# Shaping a minibinder for a ROK family protein

The target is a ROK family protein from Lactobacillaceae: MTMALLALDIGGTTIKHALFTEAGERITAVQETPTEKTAADNHIAAQAGTIYQAYHHSGITGVAIASAGVVDPDTGTIVSAGYTIPGYTGTPLKQSVENSTGVPCWVENDVNCALLGELWRNHYPQQHIFCMTIGTGIGGAILINGQLYRGASFGAGEVGYVNQNGQDFQTYANTQALIHRAADAANQPFTTGYQVVHAFRDGNPDVQNAVQLWLDGIASELVNINHLLKPELFIIGGGIIEGAPEFGQLLDAAFRQRLTAQQYAATALKTATLGNEAGMYGALYHYLQKEAAHGHGHSQDDRAHV

The starting design is a 63-residue minibinder: NQLANLTDEEIAELEERLAELQEGLAFLKAIDPEEEPPISIFILDTEDFIEQVEVMIEQAKMR

The predicted pose of the binder on its target:
């Protein structure tokens, strides 16, 4: 009998899921199931149980969940959720899944899972890391002394809502903001990031300038984060950045340009590498950490080293 | 309140934005994924935006 962990990555649109070994080797193909919701409510907790049952696999020993929303990682409860998942706030996701499956379940926020997945699969030695994801919204995750920093009410890392001159960061720096800026600059009806990337690569000077202005805005916020947290590593993810490595290089240059050599020293900026699977790997890593601490009872890394 | 308190003009703007996003998605889906990797990243981005706009429109129209 093959021992397996079920990983779920719960978003507003789909739930990604697959079986993995405890070493992080994927056993099944990644599947996507539409998130069961209406305009007023959702059925995600029951849906997670249904996905578990659909595998028909008696060797599943646990469920690891990356979820949209603010998560209490100890109770596995959704503390708050955005408008795209109505009724999700307050969901006792861990308890519901454990009741329906009979195996341990652990839940962590999706962006925190992206950081953990990158950390685990790339074996980064850095103890102080900031991870930013750029897509429909902008998310952040923070590692301090090798541990996730979740802040009060688990709300740390919400950098998309950082305000500059009366605007939230994600308003001027998300993927849609880039697309609209590039379309206006080139007087072209771009509706996708794909079109922007191709126009950039074709050498359209108006698109190249629009991309640089967009990256400059992101770099300015990375400078602010650098002065507040001084991470050893920035990890930048999201579809456009991961699909266009030249944008990551330009972002690093814009970031470095805004700092003295000493301020930039011992700080690296890298693009995320795990793509759409980062959340599942991070959920698995979180699960393994929780089970290791849970199984030892009184031993935790932070308590053991204090 | 679950419902965004949007004006008729704001709803019309969201519906126009939705149509643009749907056109972009159709364009992306017409590209052979074997010919243009990683096309799936751009498709997923576009689907996420469509979902966000659809939810906003649907909730604005609820009574």
């Amino acid at each position: 009998m093959t021992m397996a962990l079920l990983a779920l990555d719960i978003g507003g649109t789909t739930i990604k899921h697959a079986l993995f070994t405890e070493a992080g080797e994927r056993i099944t193909a990644v599947q996507e199931t539409p998130t069961e919701k209406t305009a007023a409510d959702n059925h995600i907790a029951a849906q997670a149980g249904t996905i578990y049952q659909a595998y028909h696999h008696s060797g599943i020993t646990g469920v690891a969940i990356a979820s949209a929303g603010v998560v209490d990682p100890d109770t596995g409860t959704i503390v708050s959720a955005g408008y795209t998942i109505p009724g999700y706030t307050g969901t006792p996701l861990k308890q519901s899944v454990e009741n329906s499956t009979g195996v341990p379940c652990w839940v962590e926020n999706d962006v925190n899972c992206a950081l953990l997945g990158e950390l685990w699969r790339n074996h980064y030695p850095q103890q102080h890391i900031f991870c930013m994801t750029i897509g429909t919204g902008i998310g952040g995750a923070i590692l301090i002394n090798g541990q996730l920093y979740r802040g009060a009410s688990f709300g740390a890392g919400e950098v998309g809502y950082v305000n500059q001159n009366g605007q939230d960061f994600q308003t001027y720096a998300n993927t849609q903001a880039l697309i609209h800026r590039a379309a206006d600059a080139a007087n072209q009806p771009f509706t996708t990031g794909y079109q922007v990337v191709h126009a950039f690569r074709d050498g359209n000077p108006d698109v190249q300038n629009a991309v640089q202005l967009w990256l400059d805005g992101i770099a300015s916020e990375l400078v602010n984060i650098n002065h507040l947290l001084k991470p050893e590593l920035f990890i930048i993810g999201g579809g456009i950045i991961e699909g266009a490595p030249e944008f990551g290089q330009l972002l690093d240059a814009a970031f470095r340009q805004r700092l003295t050599a000493q301020q930039y020293a011992a700080t690296a900026l890298k693009t995320a590498t795990l793509g759409n699977e980062a959340g599942m790997y991070g959920a698995l890593y979180h699960y393994l950490q929780k089970e290791a601490a849970h199984g030892h009872g009184h031993s935790q890394d932070d308590r053991a080293h204090v | 309140n679950q419902l965004a308190n949007l004006t008729d003009e704001e709803i019309a703007e969201l519906e126009e934005r939705l149509a643009e996003l749907q056109e972009g998605l159709a364009f992306l889906k017409a590209i052979d994924p074997e010919e243009e990797p990683p096309i799936s990243i751009f498709i997923l981005d576009t689907e996420d935006f469509i979902e966000q706009v659809e939810v906003m429109i649907e909730q604005a129209k609820m009574r």

In the starting complex, binder residues F27, L28, I31, I39 and F42 gather around the target's Y194, and binder I41 lies against target G239. The binder's second helix continues past target T136, T175 and Q176, making polar contacts with target loop residues T13, K37 and A39.

All structures and outcomes here are predictions, with no binding measurements behind them. Each step makes one or two substitutions in the incumbent, the best design so far, and is judged against it.

## The connecting loop and the second helix

Step 1 is E36K, and its predicted effect is negative. Binder E36, in the loop between the helices, only grazes target Y194 and H198, and the lysine finds no lasting partner. Contacts gained elsewhere, with target K37 and Y83, leave the decline unexplained. The starting design stays.

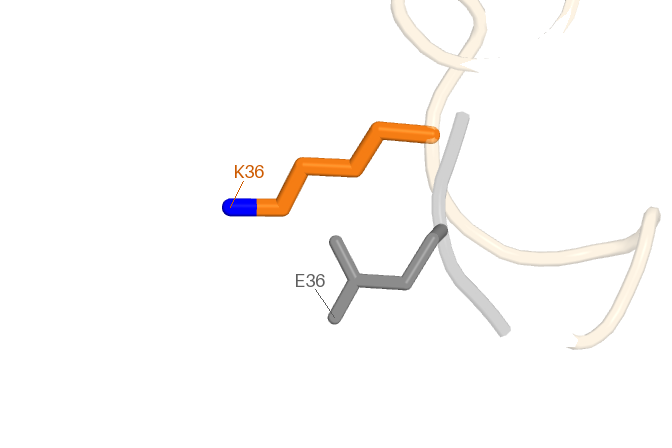
E36K, with the old binder laid onto the new pose, the old side chain gray and the new one orange; target residues, blue in these close-ups, are here too distant to draw. Dashes in these pictures mark polar contacts in a single prediction; some don't hold up in repeat predictions, and the text doesn't count them.

Step 2, I41T/E51N, has a positive predicted effect and gives a new incumbent. Both positions are on the second helix. Threonine keeps the isoleucine's contact with target G239 and adds a hydrogen bond to its backbone, while asparagine replaces a salt bridge to target K37 with a hydrogen bond. Binder V55 and M56 also settle against target T84 and Y83, respectively. Shorter polar groups may let the helix sit more snugly, though neither substitution can be credited alone.

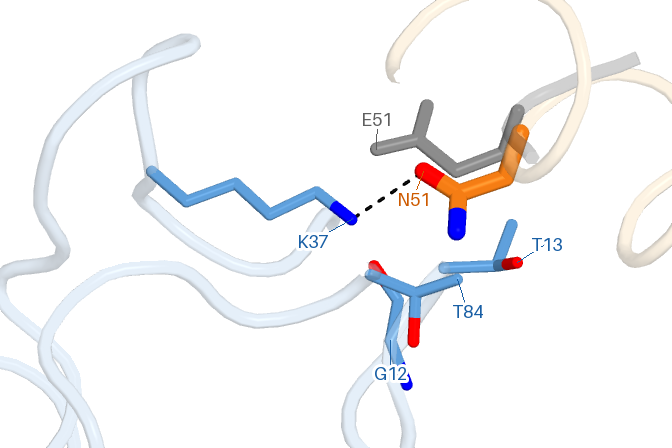
E51N among target G12, T13, K37 and T84.

For step 3, E35M/E47T, the predicted effect is negative, and the pair is dropped. Binder loop position 35 has no stable partner before or after. On the helix, T47 removes an acid from beside target E32 but only brushes target T13. Target T175 gains a hydrogen bond from binder D45 and loses contact with binder F49. Relieving a likely repulsion sounds helpful, so the contacts offer no clear explanation.

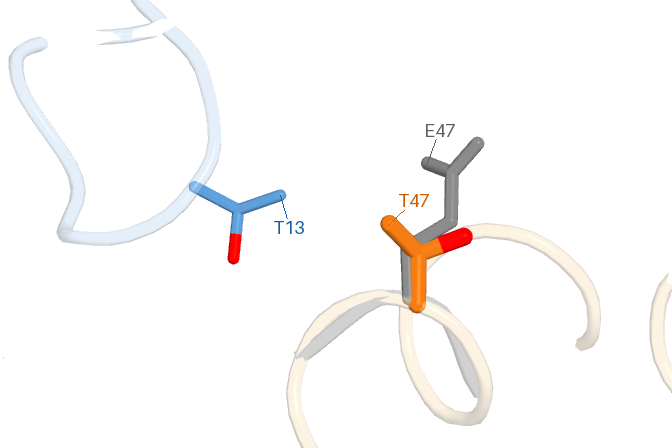
E47T beside target T13.

Step 4 brings L3F/T41L, with a positive predicted effect, and both are carried forward. Near the binder's N-terminus, phenylalanine rests on target Y83 as leucine did. L41 gives up the hydrogen bond to target G239 but lies against both G239 and E242, and the backbone of binder S40 gains a hydrogen bond to target N276. Binder P38 and F42 lose touch with target G243. Aromatic pairing at position 3, broader packing at 41, or both could account for the gain.

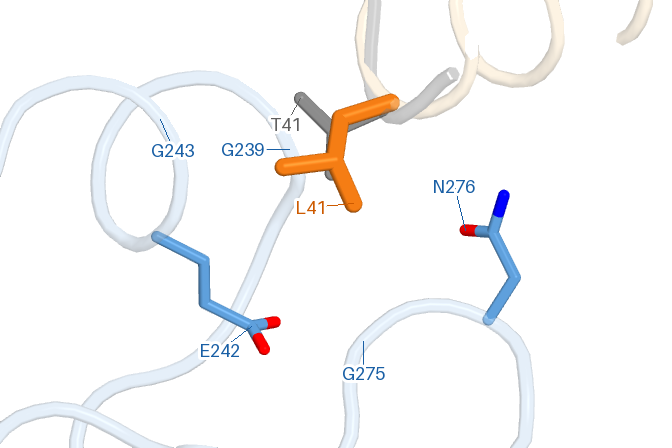
T41L with target G239, E242, G243, G275 and N276.

## Around the target's Y83 loop

The predicted effect of step 5, V55W, is negative, so valine remains. Both side chains reach from the second helix to target Y83, and tryptophan adds a hydrogen bond to its backbone. Contacts also appear at target G275 and A39, but binder M56 leaves Y83 and binder E35 loses a hydrogen bond to target Y194. The broad, rigid ring may shift the binder enough to cost more than it adds.

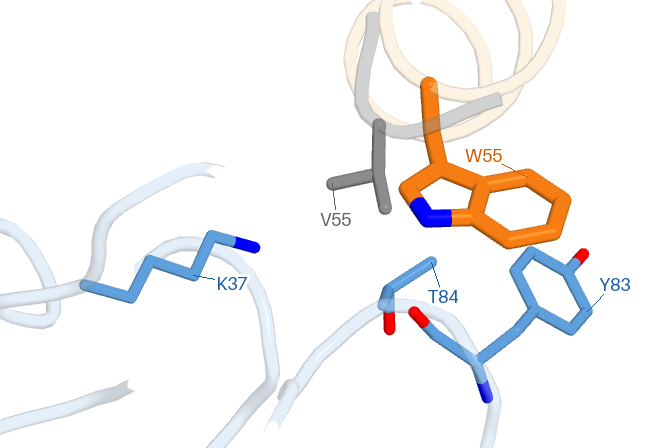
V55W near target K37, Y83 and T84.

Step 6, Q59L, is neutral in its predicted effect. Near the end of the second helix, glutamine's hydrogen bond to the backbone of target A39 gives way to leucine packing against target Y83, while binder E58 picks up A39. This looks like an even trade, and the incumbent keeps Q59.

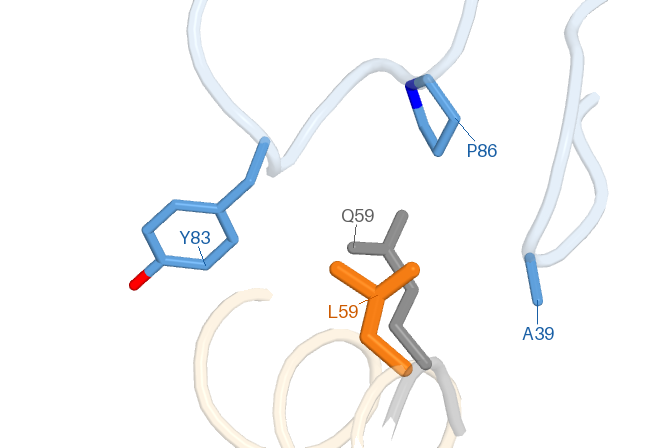
Q59L with target A39, Y83 and P86.

With D48Y/Q52Y in step 7, the predicted effect is negative and neither tyrosine is kept. Binder Y48 still touches target T13 but lacks aspartate's hydrogen bond. One helical turn along, Y52 retains glutamine's contacts with target Y83 and T84 and adds T136. Binder Q59 loses its hydrogen bond to target A39. Two large rings may crowd this face, although their separate effects are unknown.

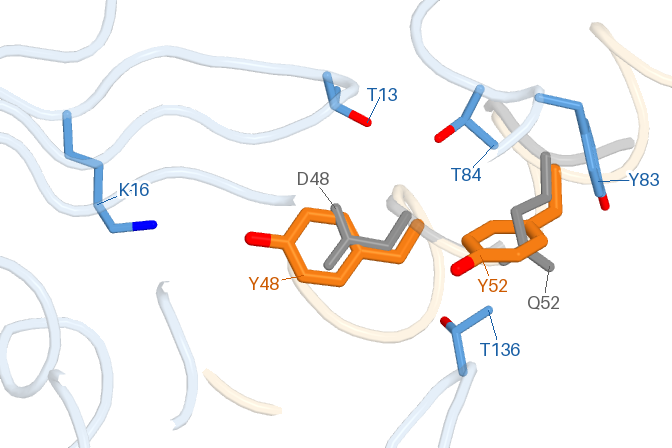
D48Y/Q52Y among target T13, K16, Y83, T84 and T136.

## The Y194 patch and the middle of the helix

Step 8 tries F27M/L41F, for a neutral predicted effect that leaves the incumbent in place. On the first helix, methionine gives up phenylalanine's contact with target Y194 and only skims Q195. Binder F41 extends leucine's footprint on target G239 and E242 to G243, G275 and N276. However, binder S40 loses its hydrogen bond to N276, and binder P37 its contact with G243. Gains and losses may cancel.

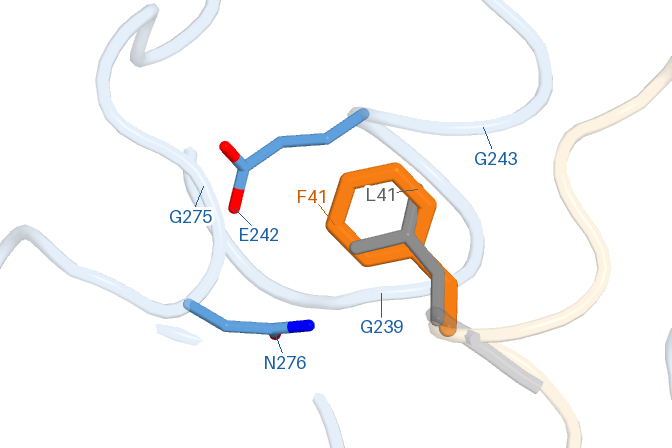
L41F against target G239, E242, G243, G275 and N276.

In step 9, F42W/F49H leaves the prediction essentially unchanged and is not adopted. Binder W42 occupies the same largely nonpolar patch as phenylalanine, formed by target G193, Y194, V197 and I240, and also reaches G243. Binder H49 keeps the contacts with target T136 and Q176. Elsewhere, packing grows at target G275 and T136, while binder P37 leaves target Y194 and H198. Both positions seem to accept another ring, at least in combination.

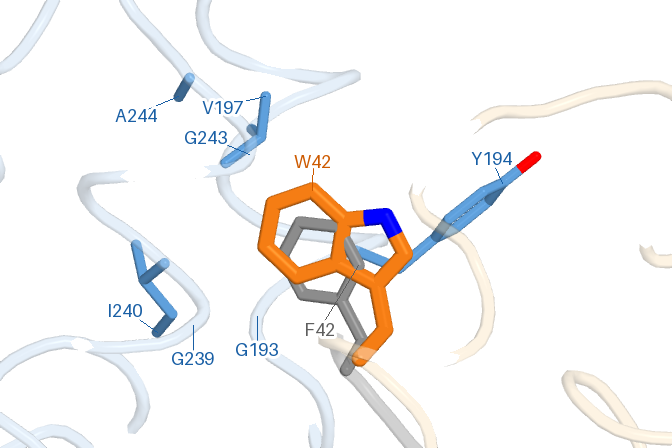
F42W with target residues including G193, Y194, V197, I240 and G243.

Step 10, F49L/N51W, also comes out neutral in the prediction, so the incumbent holds. Leucine preserves phenylalanine's contacts with target T136 and Q176. Asparagine had touched target T13 and hydrogen-bonded to K37, whereas tryptophan spreads over target K37, T38 and T84 and bonds to the T84 backbone. The binder gains contacts at target G243 and G275, but its connecting loop loses others at Y194 and H198, perhaps offsetting the added surface.

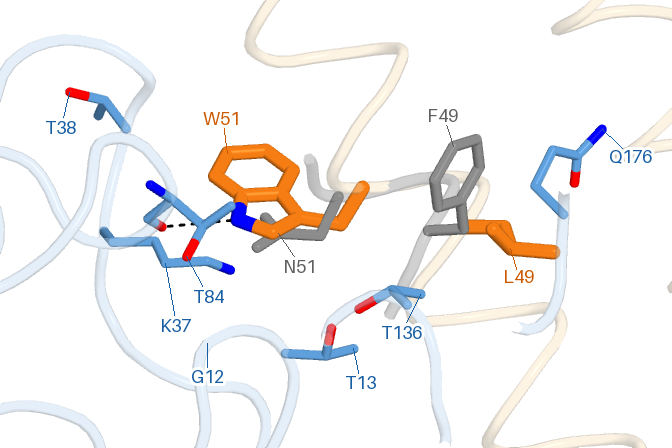
F49L/N51W with target residues including T13, K37, T38, T84, T136 and Q176.

Step 11 is P37Q/D45N, and the predicted effect is strongly negative. In the incumbent, which stays, loop residue P37 nestles against target Y194, H198 and G243, and helix residue D45 touches and hydrogen-bonds to target T175. The variant cannot be placed reliably on the target, so its contacts are unknown. Proline's rigidity may shape the loop, or aspartate's charge may strengthen the hydrogen bond, but this pair cannot separate the two.

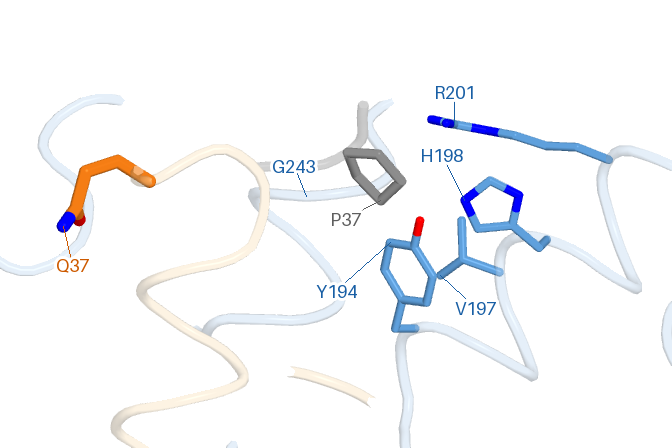
P37Q, with the variant laid onto the earlier design's pose, near target Y194, V197, H198, R201 and G243.

## The C-terminal tail and the target's polar surface

For M62L, step 12, the predicted effect is neutral. In the binder's tail, methionine lightly touches target A39 and A40, while leucine sits more firmly on A39. So peripheral a contact may matter little, and M62 stays.

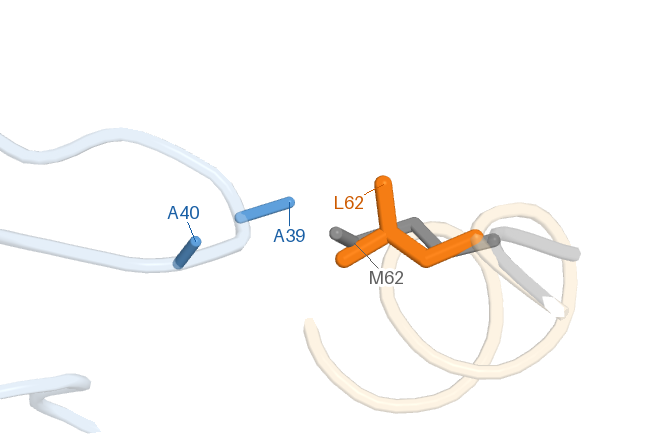
M62L beside target A39 and A40.

Step 13 makes the single substitution F49A. Its predicted effect is positive, and it joins the incumbent. Alanine keeps the contact with target Q176 and gives up T136, which binder D48 now touches; binder P37 loses target H198. A large hydrophobic ring may suit this polar surface poorly, and a methyl group may leave neighbors room to settle. Histidine and leucine, tried in neutral pairs, would free less space.

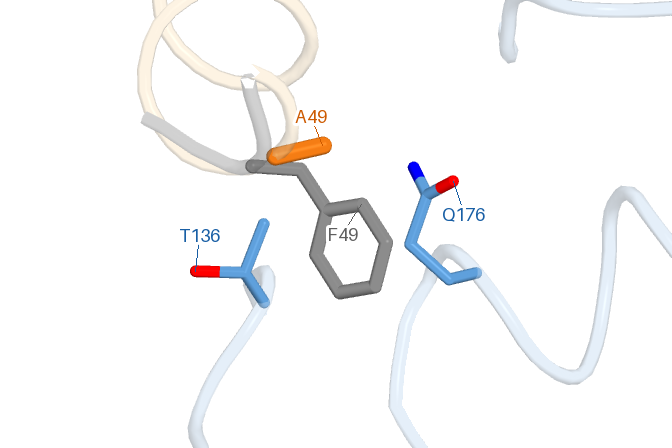
F49A with target T136 and Q176.

E47K/Q52D, in step 14, has no appreciable predicted effect and is set aside. Lysine removes the like-charge pairing with target E32, but only skirts E32 and T13 without forming a salt bridge. The shorter D52 swaps glutamine's packing against target Y83 for glancing contact with Y83 and T84. Any electrostatic benefit may be offset by the looser fit.

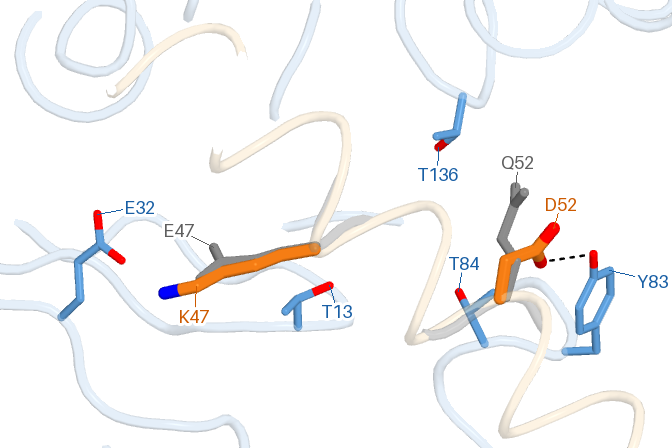
E47K/Q52D among target T13, E32, Y83, T84 and T136.

## The first helix and the edges of the site

Step 15 introduces F27E/P38K, whose predicted effect is positive, and both are kept. Binder E27 exchanges phenylalanine's contact with target Y194 for a hydrogen bond to Q195. In the loop, P38 had no consistent partner, whereas K38 lies against target G243 and bonds to the E242 backbone. Binder R17 and E36 gain contacts with target H180 and Y194, respectively, while binder E35 loses its bond to Y194 and P37 leaves G243. Long polar side chains appear to suit this rim, though either substitution could be responsible.

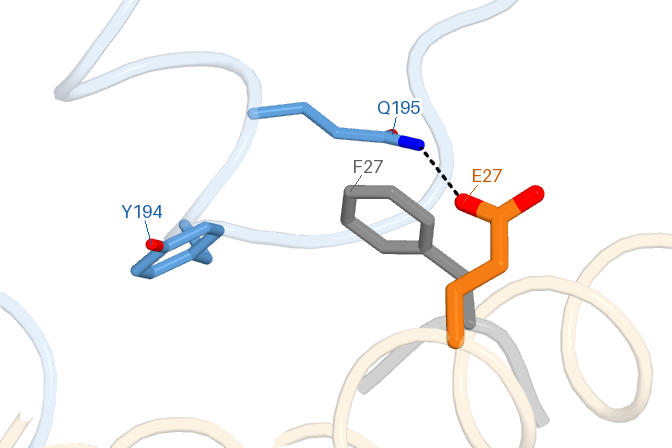
F27E next to target Y194 and Q195.

The predicted effect of E20D/D48T in step 16 is neutral, and the incumbent is unchanged. Either acid at position 20, on the first helix, scarcely reaches target T191. Binder T48 stays against target T136 but loses aspartate's hydrogen bond to T13, and binder R17 leaves target H180. A new hydrogen bond from binder Q52 to T136 may compensate.

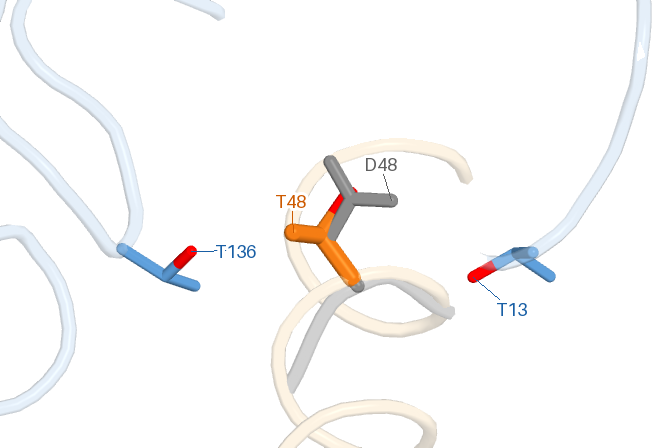
D48T with target T13 and T136.

Step 17 pairs Q2Y/V55M; the predicted effect is neutral, and neither is retained. At the binder's N-terminus, tyrosine is as marginal to target Y83 as glutamine was. Methionine extends valine's contacts with target Y83 and T84 to K37, A39 and P86, while binder Q59 adds packing against A39 and a hydrogen bond to the Y83 backbone. A flexible chain may fit more easily here than tryptophan, but why the extra contacts bring no gain is unclear.

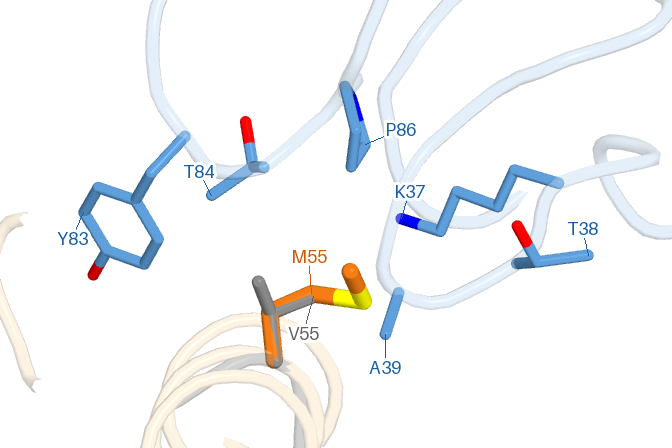
V55M among target K37, T38, A39, Y83, T84 and P86.

## What the target wants from a binder

The best design in the series is the incumbent from step 15: NQFANLTDEEIAELEERLAELQEGLAELKAIDPEEEPKISLFILDTEDAINQVEVMIEQAKMR

It differs from the start by L3F/F27E/P38K/I41L/F49A/E51N. Their combined predicted effect is strongly positive, and the interface is modelled with confidence.

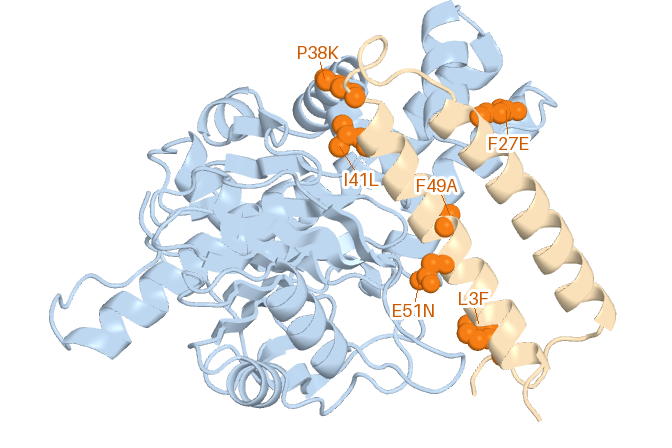
The final complex, with the target pale blue, the binder pale orange and side chains that differ from the start as orange spheres.

The predictions favor a hydrophobic center with polar edges. Binder L28, I31, I39 and an aromatic residue at 42 surround target Y194, although the first three are never varied. Beside them, leucine at 41 covers target G239, E242 and G275. At the rim, the favored pair E27 and K38 hydrogen-bonds to target Q195 and the E242 backbone.

Along the second helix, the predictions favor alanine at 49, facing target Q176, among compact polar side chains: binder D45, D48 and N51 bond to target T175, T13 and K37, respectively. Positions 48 and 51 tolerate some alternatives in paired substitutions. Binder F3, Q52, V55 and M56 form a second cluster around target Y83.

The predictions argue most strongly against replacing binder P37 and D45 together. They also disfavor lysine at 36, tryptophan at 55, paired tyrosines at 48 and 52, and E35M/E47T. Adding bulk just to touch more of this target seldom improves predicted binding, possibly because contacts gained in one place often come with losses in another.